Biochemist: The target is an endonuclease domain-containing protein from Chryseobacterium, possibly just one domain of it: MIKKKRKLGILSEVLFWKQVRNRNFHHIDFDKQRIFGNYIVDFYVKSLGLVVEIDGESHDSKQEYDLERAKFLENLGLKIFRITDFDVKQNLSVAMNALENFIIEHWSS

The starting antibody Fv is: VH: EVQLQQSGPELVKPGASVKISCKTSGYTSILDEMYWVKQSLGKSLEWIGGNNIGLGGTTYKQFFKGKATLTVDKSSSTAYMELRSLTSEDSAVYYCARLIRTKQGYMDFWGQGTSVTVSS VL: DIVMTQSQKFMSTSVGDRVSVTCKSSQNIGNNVAWYQQKPGQSPKALIYSASNRQSGVPDHFTGSGSGTDFTLTISNVQSADLAEYFCQQTSLLPYTFGGGTKLEIK

This is the structural model for those sequences.
Amino acid sequence: MIKKKRKLGILSEVLFWKQVRNRNFHHIDFDKQRIFGNYIVDFYVKSLGLVVEIDGESHDSKQEYDLERAKFLENLGLKIFRITDFDVKQNLSVAMNALENFIIEHWSS
Amino acid sequence: EVQLQQSGPELVKPGASVKISCKTSGYTSILDEMYWVKQSLGKSLEWIGGNNIGLGGTTYKQFFKGKATLTVDKSSSTAYMELRSLTSEDSAVYYCARLIRTKQGYMDFWGQGTSVTVSS
Amino acid sequence: DIVMTQSQKFMSTSVGDRVSVTCKSSQNIGNNVAWYQQKPGQSPKALIYSASNRQSGVPDHFTGSGSGTDFTLTISNVQSADLAEYFCQQTSLLPYTFGGGTKLEIK
Repeated sequence: MIKKKRKLGILSEVLFWKQVRNRNFHHIDFDKQRIFGNYIVDFYVKSLGLVVEIDGESHDSKQEYDLERAKFLENLGLKIFRITDFDVKQNLSVAMNALENFIIEHWSS
Repeated sequence: EVQLQQSGPELVKPGASVKISCKTSGYTSILDEMYWVKQSLGKSLEWIGGNNIGLGGTTYKQFFKGKATLTVDKSSSTAYMELRSLTSEDSAVYYCARLIRTKQGYMDFWGQGTSVTVSS
Repeated sequence: DIVMTQSQKFMSTSVGDRVSVTCKSSQNIGNNVAWYQQKPGQSPKALIYSASNRQSGVPDHFTGSGSGTDFTLTISNVQSADLAEYFCQQTSLLPYTFGGGTKLEIK
């Protein structure tokens, strides 16, 4: 049985996808809704082993689920970058710059 | 300081291919990109395509798919653009350029240009 | 593809004047605009990134402004060395298209 992350607003996923689809983000391929074990991640970059998650806030009371999920993904060797739904909707360019800085910081050449 | 050195001018016959090199210094991050730009006489700049230098991703403007092939040799810090099936419409100056977006405030750098002349 | 329009192909001015080169995008691109200067016989040189930020080493009489769809490069106190063609470019979505250019002539 596939355990889904709590659904976020469709708008924020669309806004982020528009930034990264068709290799628009540094010529990198992003996959949407990738499955790892029992979990679906919002976005995945195979070339980096990077997961990008858009987090909702107000009704998420499943902290144990989120911790277990993060541990599972990290045990696979994946790195997780998190953006809030608010930042995607209101501060998208700042969120994309933060993603750039995260990648540079964790994949030094 | 980032510098880009392109190969010299090319005079070629229609139907031939040409491979332009662009040697660069100072790869600074895994997100560094190389772009290629065409400038025909009396025309604007045309973006041809680009690479992610560290990760190898390549993107082309649709018009240039099949005309241009972009590659990178990381060991020599050299990017290449091969143009095939040349016609007189391919006569132009071709530039390589780096656009650094990973830190706000970084600016692109341009090569000196490579003149390609296709003569019958 | 996003179309970048520079409505004036030529502008003529005098030393000491203030000129504005305009650029309009076919859709909202936020601040994702760069400006380039190309002097005769030279390769392009970056002036402005992210609509308003000057490249290191660019004189402060070059100022970028605008957001969304309307962008302006302002050259205050024009100098003879500013004889060049000026291009805008959008950097929001691939392919990163250029404007048609504006040639600045100095009387």

Structural biologist: Everything said here about structures and binding comes from computed predictions, not measurements.

Biochemist: Numbering runs sequentially along each chain, with H: for heavy, L: for light and no prefix for the target. The first trial is H:I30L, where the CDR-H1 isoleucine rests against Ile103 and Trp107. Stronger binder, weaker binder or no change?

Structural biologist: Much weaker, by prediction. No reliable pose emerges, so the reason is uncertain, but this hydrophobic patch may need isoleucine's particular branching.

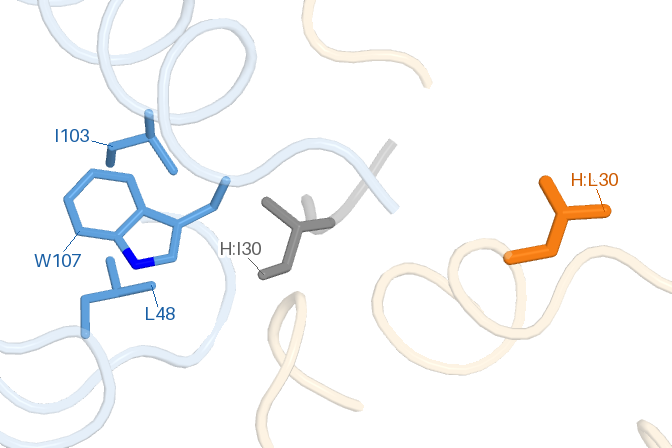
H:I30L laid onto the earlier pose near Leu48, Ile103 and Trp107, with the old side chain gray, the new one orange and target residues blue. The close-ups each come from a single predicted structure, whose polar contacts are dashed; some don't hold up in repeat predictions, and the text doesn't count them.

Biochemist: H:Y106R replaces a CDR-H3 tyrosine with no lasting target contact. Does it damage the interface?

Structural biologist: No, predicted binding benefits, and this becomes the baseline. The arginine makes no lasting contact either, but H:Arg101 now meets His26 and forms a salt bridge with Glu100, while a few contacts elsewhere lapse. The effect may be indirect, through the loop's position.

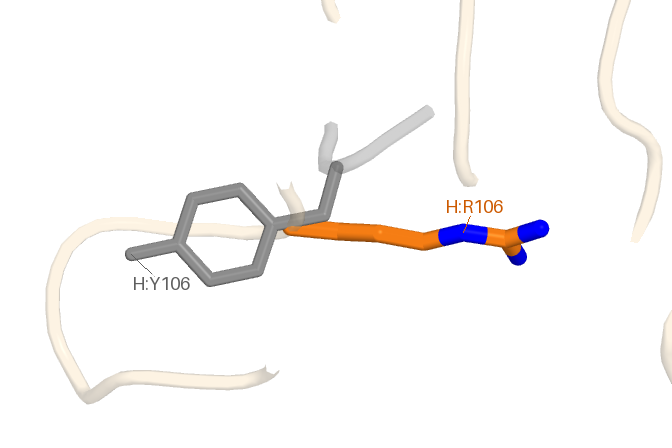
H:Y106R, with no target residue close enough to draw.

Biochemist: Would H:L99N + H:Q104K hurt binding? Neither CDR-H3 residue holds the target.

Structural biologist: Yes, it's predicted to hurt. H:Lys104 only grazes Asn24, His26 and Glu100, while H:Arg101 loses its packing and H:Trp47 leaves His27. The loop may shift, though neither substitution can be singled out.

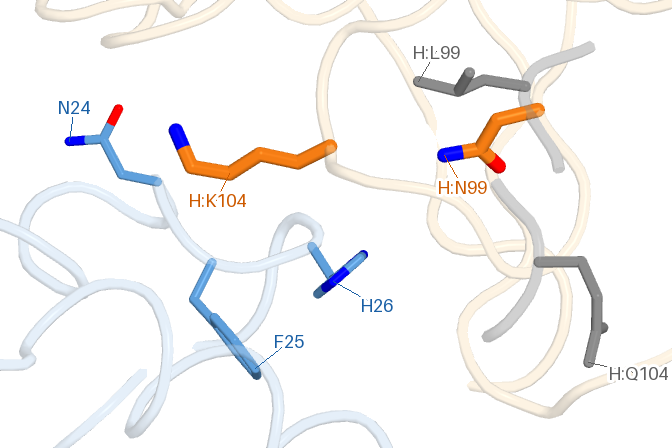
H:L99N + H:Q104K near Asn24, Phe25 and His26, with the old binder laid onto the new pose.

Biochemist: In CDR-H2, H:Thr58 makes a backbone hydrogen bond to Arg23. True or false: H:T58E boosts affinity.

Structural biologist: False; predicted affinity stays about level, so the baseline stands. Glutamate keeps the bond, which needs no particular side chain, and forms no salt bridge with Arg23.

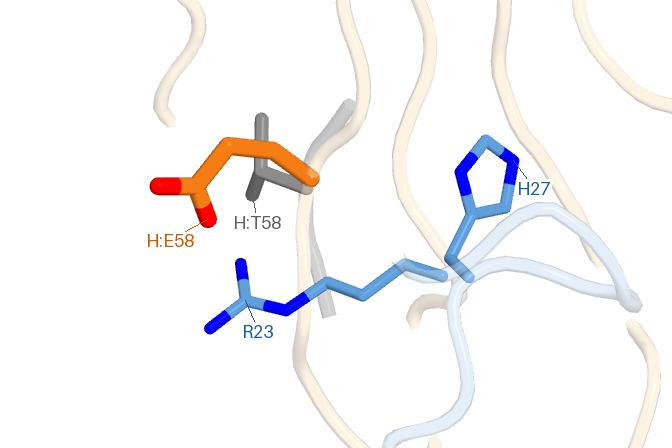
H:T58E beside Arg23 and His27.

Biochemist: Could H:D32S + L:L94A weaken the interaction? H:Asp32 has no stable contact, while L:Leu94 in CDR-L3 lies against Asn24 and His27.

Structural biologist: Yes, the model has it weakening. H:Ser32 stays unengaged, and L:Ala94 keeps Asn24 but loses His27, although L:Tyr96 gains a bond to the Asn24 backbone. Alanine may be too short, but the serine could also contribute.

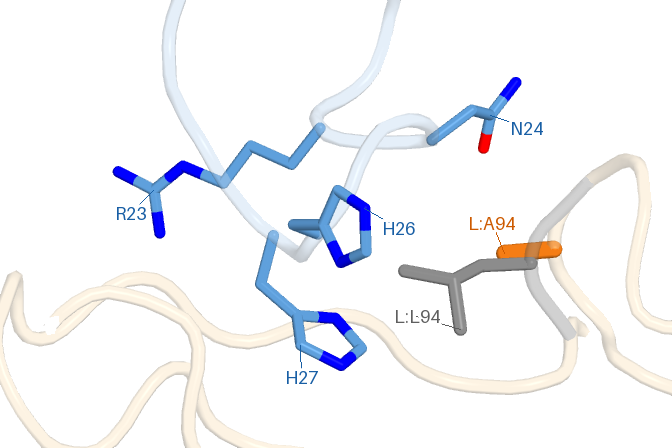
L:L94A near Arg23, Asn24, His26 and His27.

Biochemist: Next is H:L55F + H:T58N + H:R101F + L:G30D. H:Leu55 touches Ile28 and Leu48, H:Thr58 bonds to Arg23, H:Arg101 holds His26 and Glu100, and L:Gly30 brushes Ser93. Stronger, weaker or unchanged?

Structural biologist: Far weaker in the prediction, with no trustworthy pose. Phenylalanine cannot form the Glu100 salt bridge, which is one plausible cause among several.

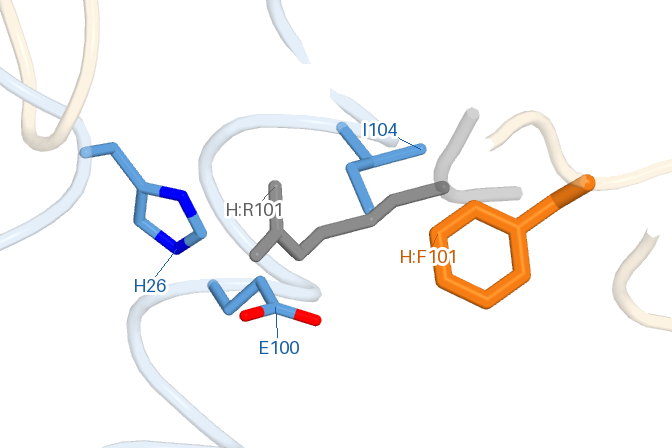
H:R101F laid onto the earlier pose near His26, Glu100 and Ile104.

Biochemist: Does H:R101K + H:Q104K damage the interface? The arginine hydrogen-bonds to His26 and pairs with Glu100; the glutamine is unengaged.

Structural biologist: No, binding is expected to benefit, and both substitutions enter the baseline. H:Lys101 loses the hydrogen bond but keeps the packing and salt bridge, and H:Lys104 makes no persistent contact. The contacts don't explain the gain.

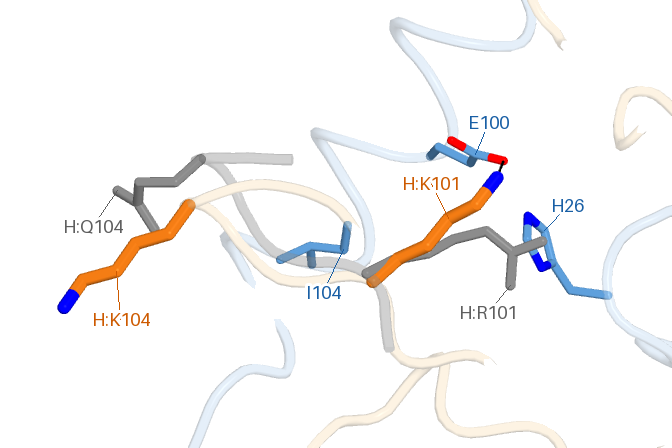
H:R101K + H:Q104K near His26, Glu100 and Ile104.

Biochemist: Would H:K101Y + L:N32L hurt? That lysine engages His26 and Glu100, and the CDR-L1 asparagine skims Ser93 and Asn97.

Structural biologist: Yes, predicted binding falls. H:Tyr101 keeps only His26, L:Leu32 is out of contact, and H:Ile30 slips from Leu48 and Ile103, despite gains around Arg23 and Asn24. Losing the charge opposite Glu100 probably contributes.

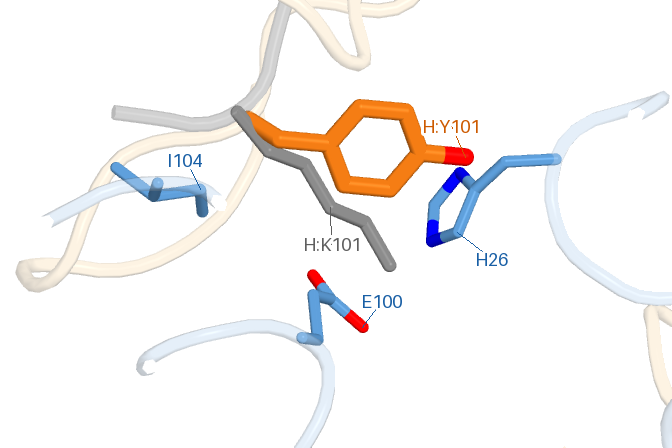
H:K101Y near His26, Glu100 and Ile104.

Biochemist: In CDR-H1, H:Glu33 hydrogen-bonds to His26 and leans on His27. True or false: H:E33I raises affinity.

Structural biologist: False; computed affinity drops sharply. Isoleucine touches both histidines but cannot make the hydrogen bond, and L:Asn31 loses its bond to Asn97. In this setting, the packing apparently doesn't compensate.

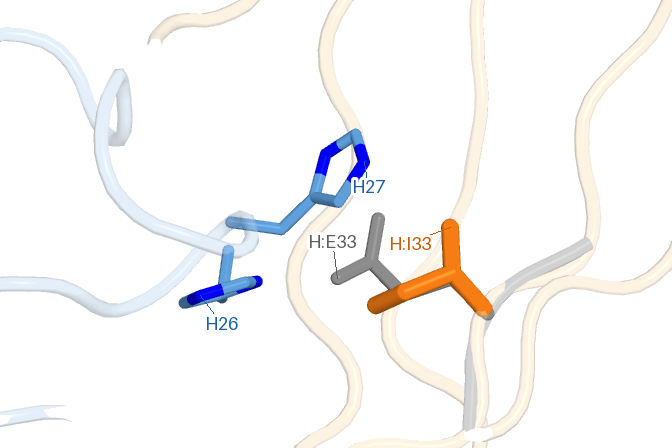
H:E33I beside His26 and His27.

Biochemist: Could H:N52H weaken things? This CDR-H2 asparagine bonds to the His26 backbone and sits against His27.

Structural biologist: Unlikely; predicted binding stays similar, and the baseline is kept. Histidine retains the His27 contact, while the His26 bond and the L:Asn31 bond to Asn97 disappear. Both therefore seem dispensable here.

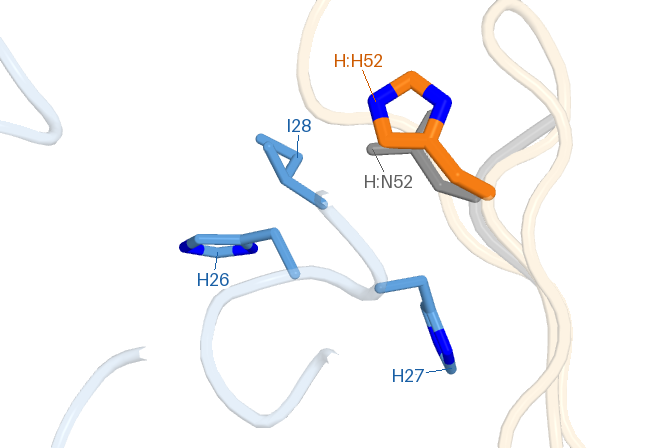
H:N52H near His26, His27 and Ile28.

Biochemist: Now H:E33I + H:G54K + H:T58L + H:K101R. H:Glu33 engages both histidines, H:Gly54 is free, H:Thr58 now just grazes Arg23 and His27, and H:Lys101 meets His26 and Glu100. Which bin: stronger, weaker or no change?

Structural biologist: Stronger, as modelled, and all four enter the baseline. H:Arg101 keeps the salt bridge, adds hydrogen bonds to Asn97 and Asn101, and reaches Ile104. H:Ile33 lies against both histidines, H:Leu58 makes a backbone bond to Arg23, and H:Lys54 brushes Ser109. His27 trades its bond with H:Thr59 for one with the H:Gly57 backbone. These gains may offset the cost H:E33I carries alone, but no single substitution can take the credit.

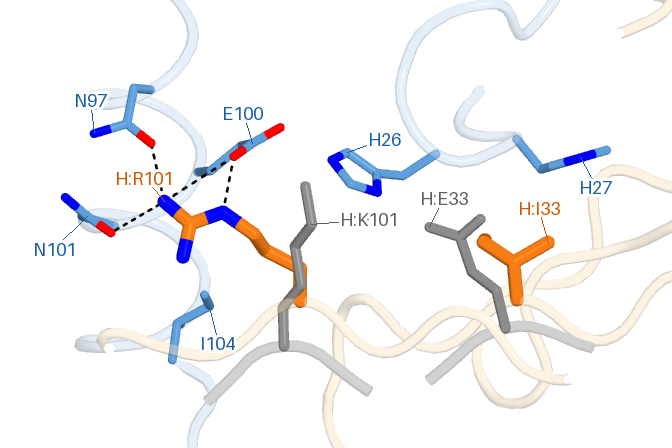
H:K101R + H:E33I among His26, His27, Asn97, Glu100, Asn101 and Ile104.

Biochemist: Does H:N52S + H:R101G + L:L93I + L:Y96R damage the interface? H:Asn52 and L:Tyr96 bond to the backbones of His26 and Asn24 respectively, H:Arg101 has the network you just described, and L:Leu93 skims Lys18 and Asn24.

Structural biologist: Yes, predicted binding suffers. L:Ile93 settles against Asn24, but both backbone bonds vanish, and H:Gly101 merely grazes Ile104. I suspect the lost arginine network, though it isn't isolated.

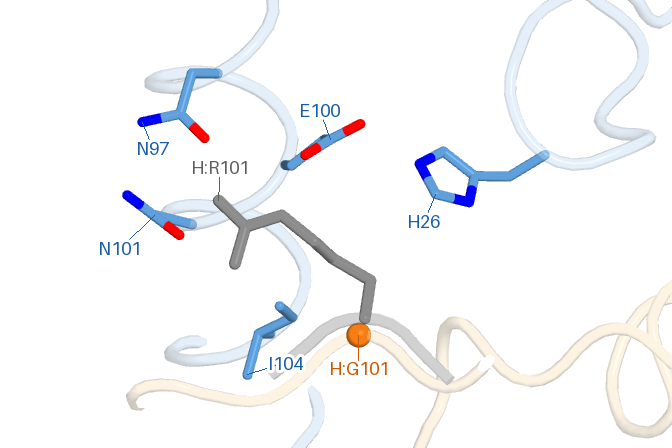
H:R101G near His26, Asn97, Glu100, Asn101 and Ile104.

Biochemist: Would H:I30Y + H:L55V + H:L58Y + L:L93I hurt? H:Ile30 contacts Leu48, Ile103 and Trp107, and H:Leu55 contacts Ile28 and Leu48. H:Leu58 bonds to Arg23, and L:Leu93 lightly touches Lys18 and Asn24.

Structural biologist: Yes, it's predicted to hurt badly. H:Tyr30 loses Ile103, H:Val55 only brushes Ser47, and H:Tyr58 lets go of Arg23, although L:Ile93 meets Asn24 and H:Thr59 regains its His27 bond. A poorer fit to the hydrophobic patch is a likely factor.

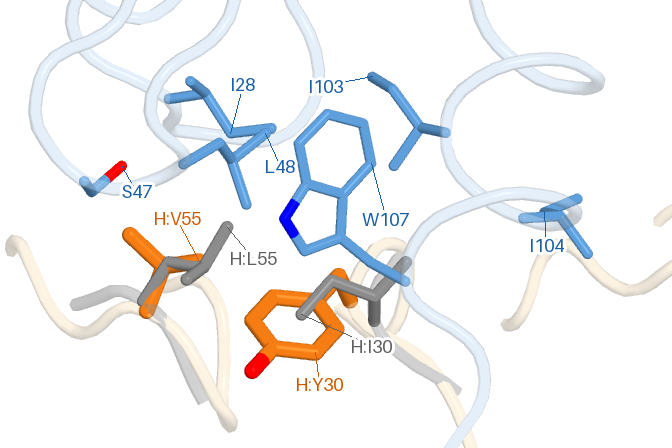
H:I30Y + H:L55V near Ile28, Ser47, Leu48, Ile103, Ile104 and Trp107.

Biochemist: True or false: H:G50D + H:N52D + L:S92G + L:L93F boosts affinity. H:Gly50 has a backbone bond to His27, H:Asn52 bonds to His26, and both light-chain residues skim Asn24, with L:Leu93 also near Lys18.

Structural biologist: False; predicted affinity plunges, and no pose is dependable. Two carboxylates might crowd the histidine loop or repel each other, but that is conjecture.

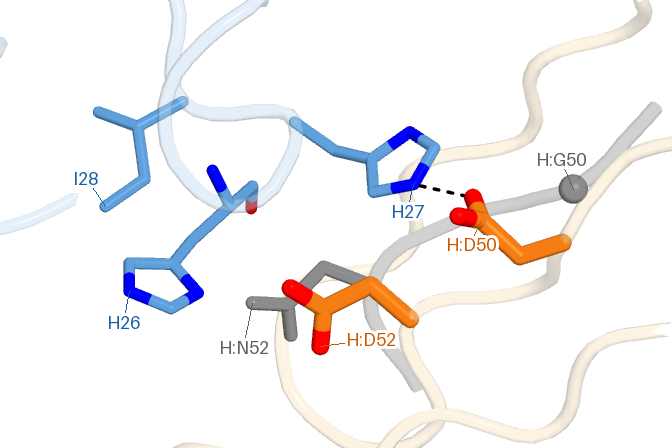
H:N52D + H:G50D near His26, His27 and Ile28.

Biochemist: Could L:L93I + L:Y96E weaken the interaction? The leucine grazes Lys18 and Asn24, and the tyrosine bonds to the Asn24 backbone.

Structural biologist: Unlikely; computed binding is similar, so the baseline stays. L:Ile93 nestles against Asn24, while L:Glu96 loses the bond. The effects may cancel, or both may be small.

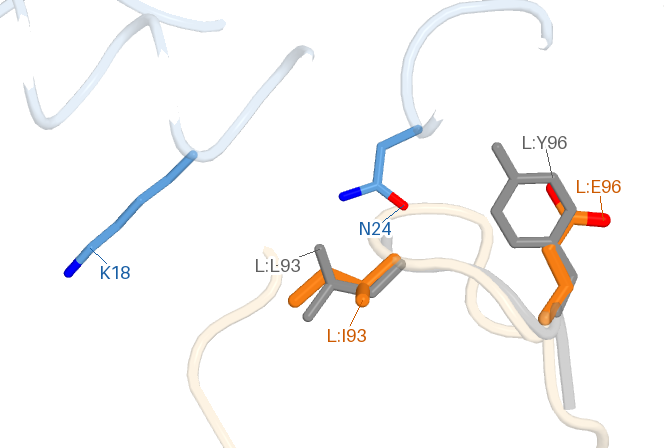
L:L93I + L:Y96E near Lys18 and Asn24.

Biochemist: Which design is best overall?

Structural biologist: The one carrying H:E33I + H:G54K + H:T58L + H:Q104K + H:Y106R, with arginine restored at H:101. It has a confident modelled interface and is predicted to bind far better than the start: VH: EVQLQQSGPELVKPGASVKISCKTSGYTSILDIMYWVKQSLGKSLEWIGGNNIKLGGLTYKQFFKGKATLTVDKSSSTAYMELRSLTSEDSAVYYCARLIRTKKGRMDFWGQGTSVTVSS VL: DIVMTQSQKFMSTSVGDRVSVTCKSSQNIGNNVAWYQQKPGQSPKALIYSASNRQSGVPDHFTGSGSGTDFTLTISNVQSADLAEYFCQQTSLLPYTFGGGTKLEIK

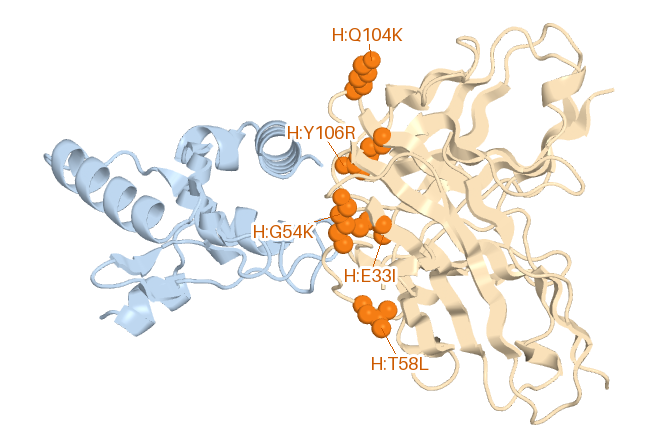
The final complex, with the target pale blue, the binder pale orange and side chains that differ from the start as orange spheres.

Biochemist: So what does this target want from a binder?

Structural biologist: The predictions favor aliphatic side chains against the hydrophobic surface of Ile28, Leu48, Ile103, Ile104 and Trp107: isoleucine at H:30 and leucines at H:31 and H:55. They also favor positive charge in CDR-H3, where the final model pairs H:Arg101 and H:Arg106 with Glu100, and H:Lys103 with Glu105. Lysine also serves at H:101.

The target loop from Arg23 to His27 is held by packing from H:Ile33, H:Trp47 and L:Leu94, and by backbone bonds from H:Gly50, H:Gly57, H:Leu58 and L:Leu94. The bonds from H:Asn52 and L:Tyr96 look more negotiable.

The predictions argue against even a leucine at H:30, and against isoleucine at H:33 without accompanying changes. More tentatively, since these appear only in combinations, avoid an uncharged H:101, resizing H:Leu55, shortening L:Leu94 and placing aspartates at H:50 and H:52.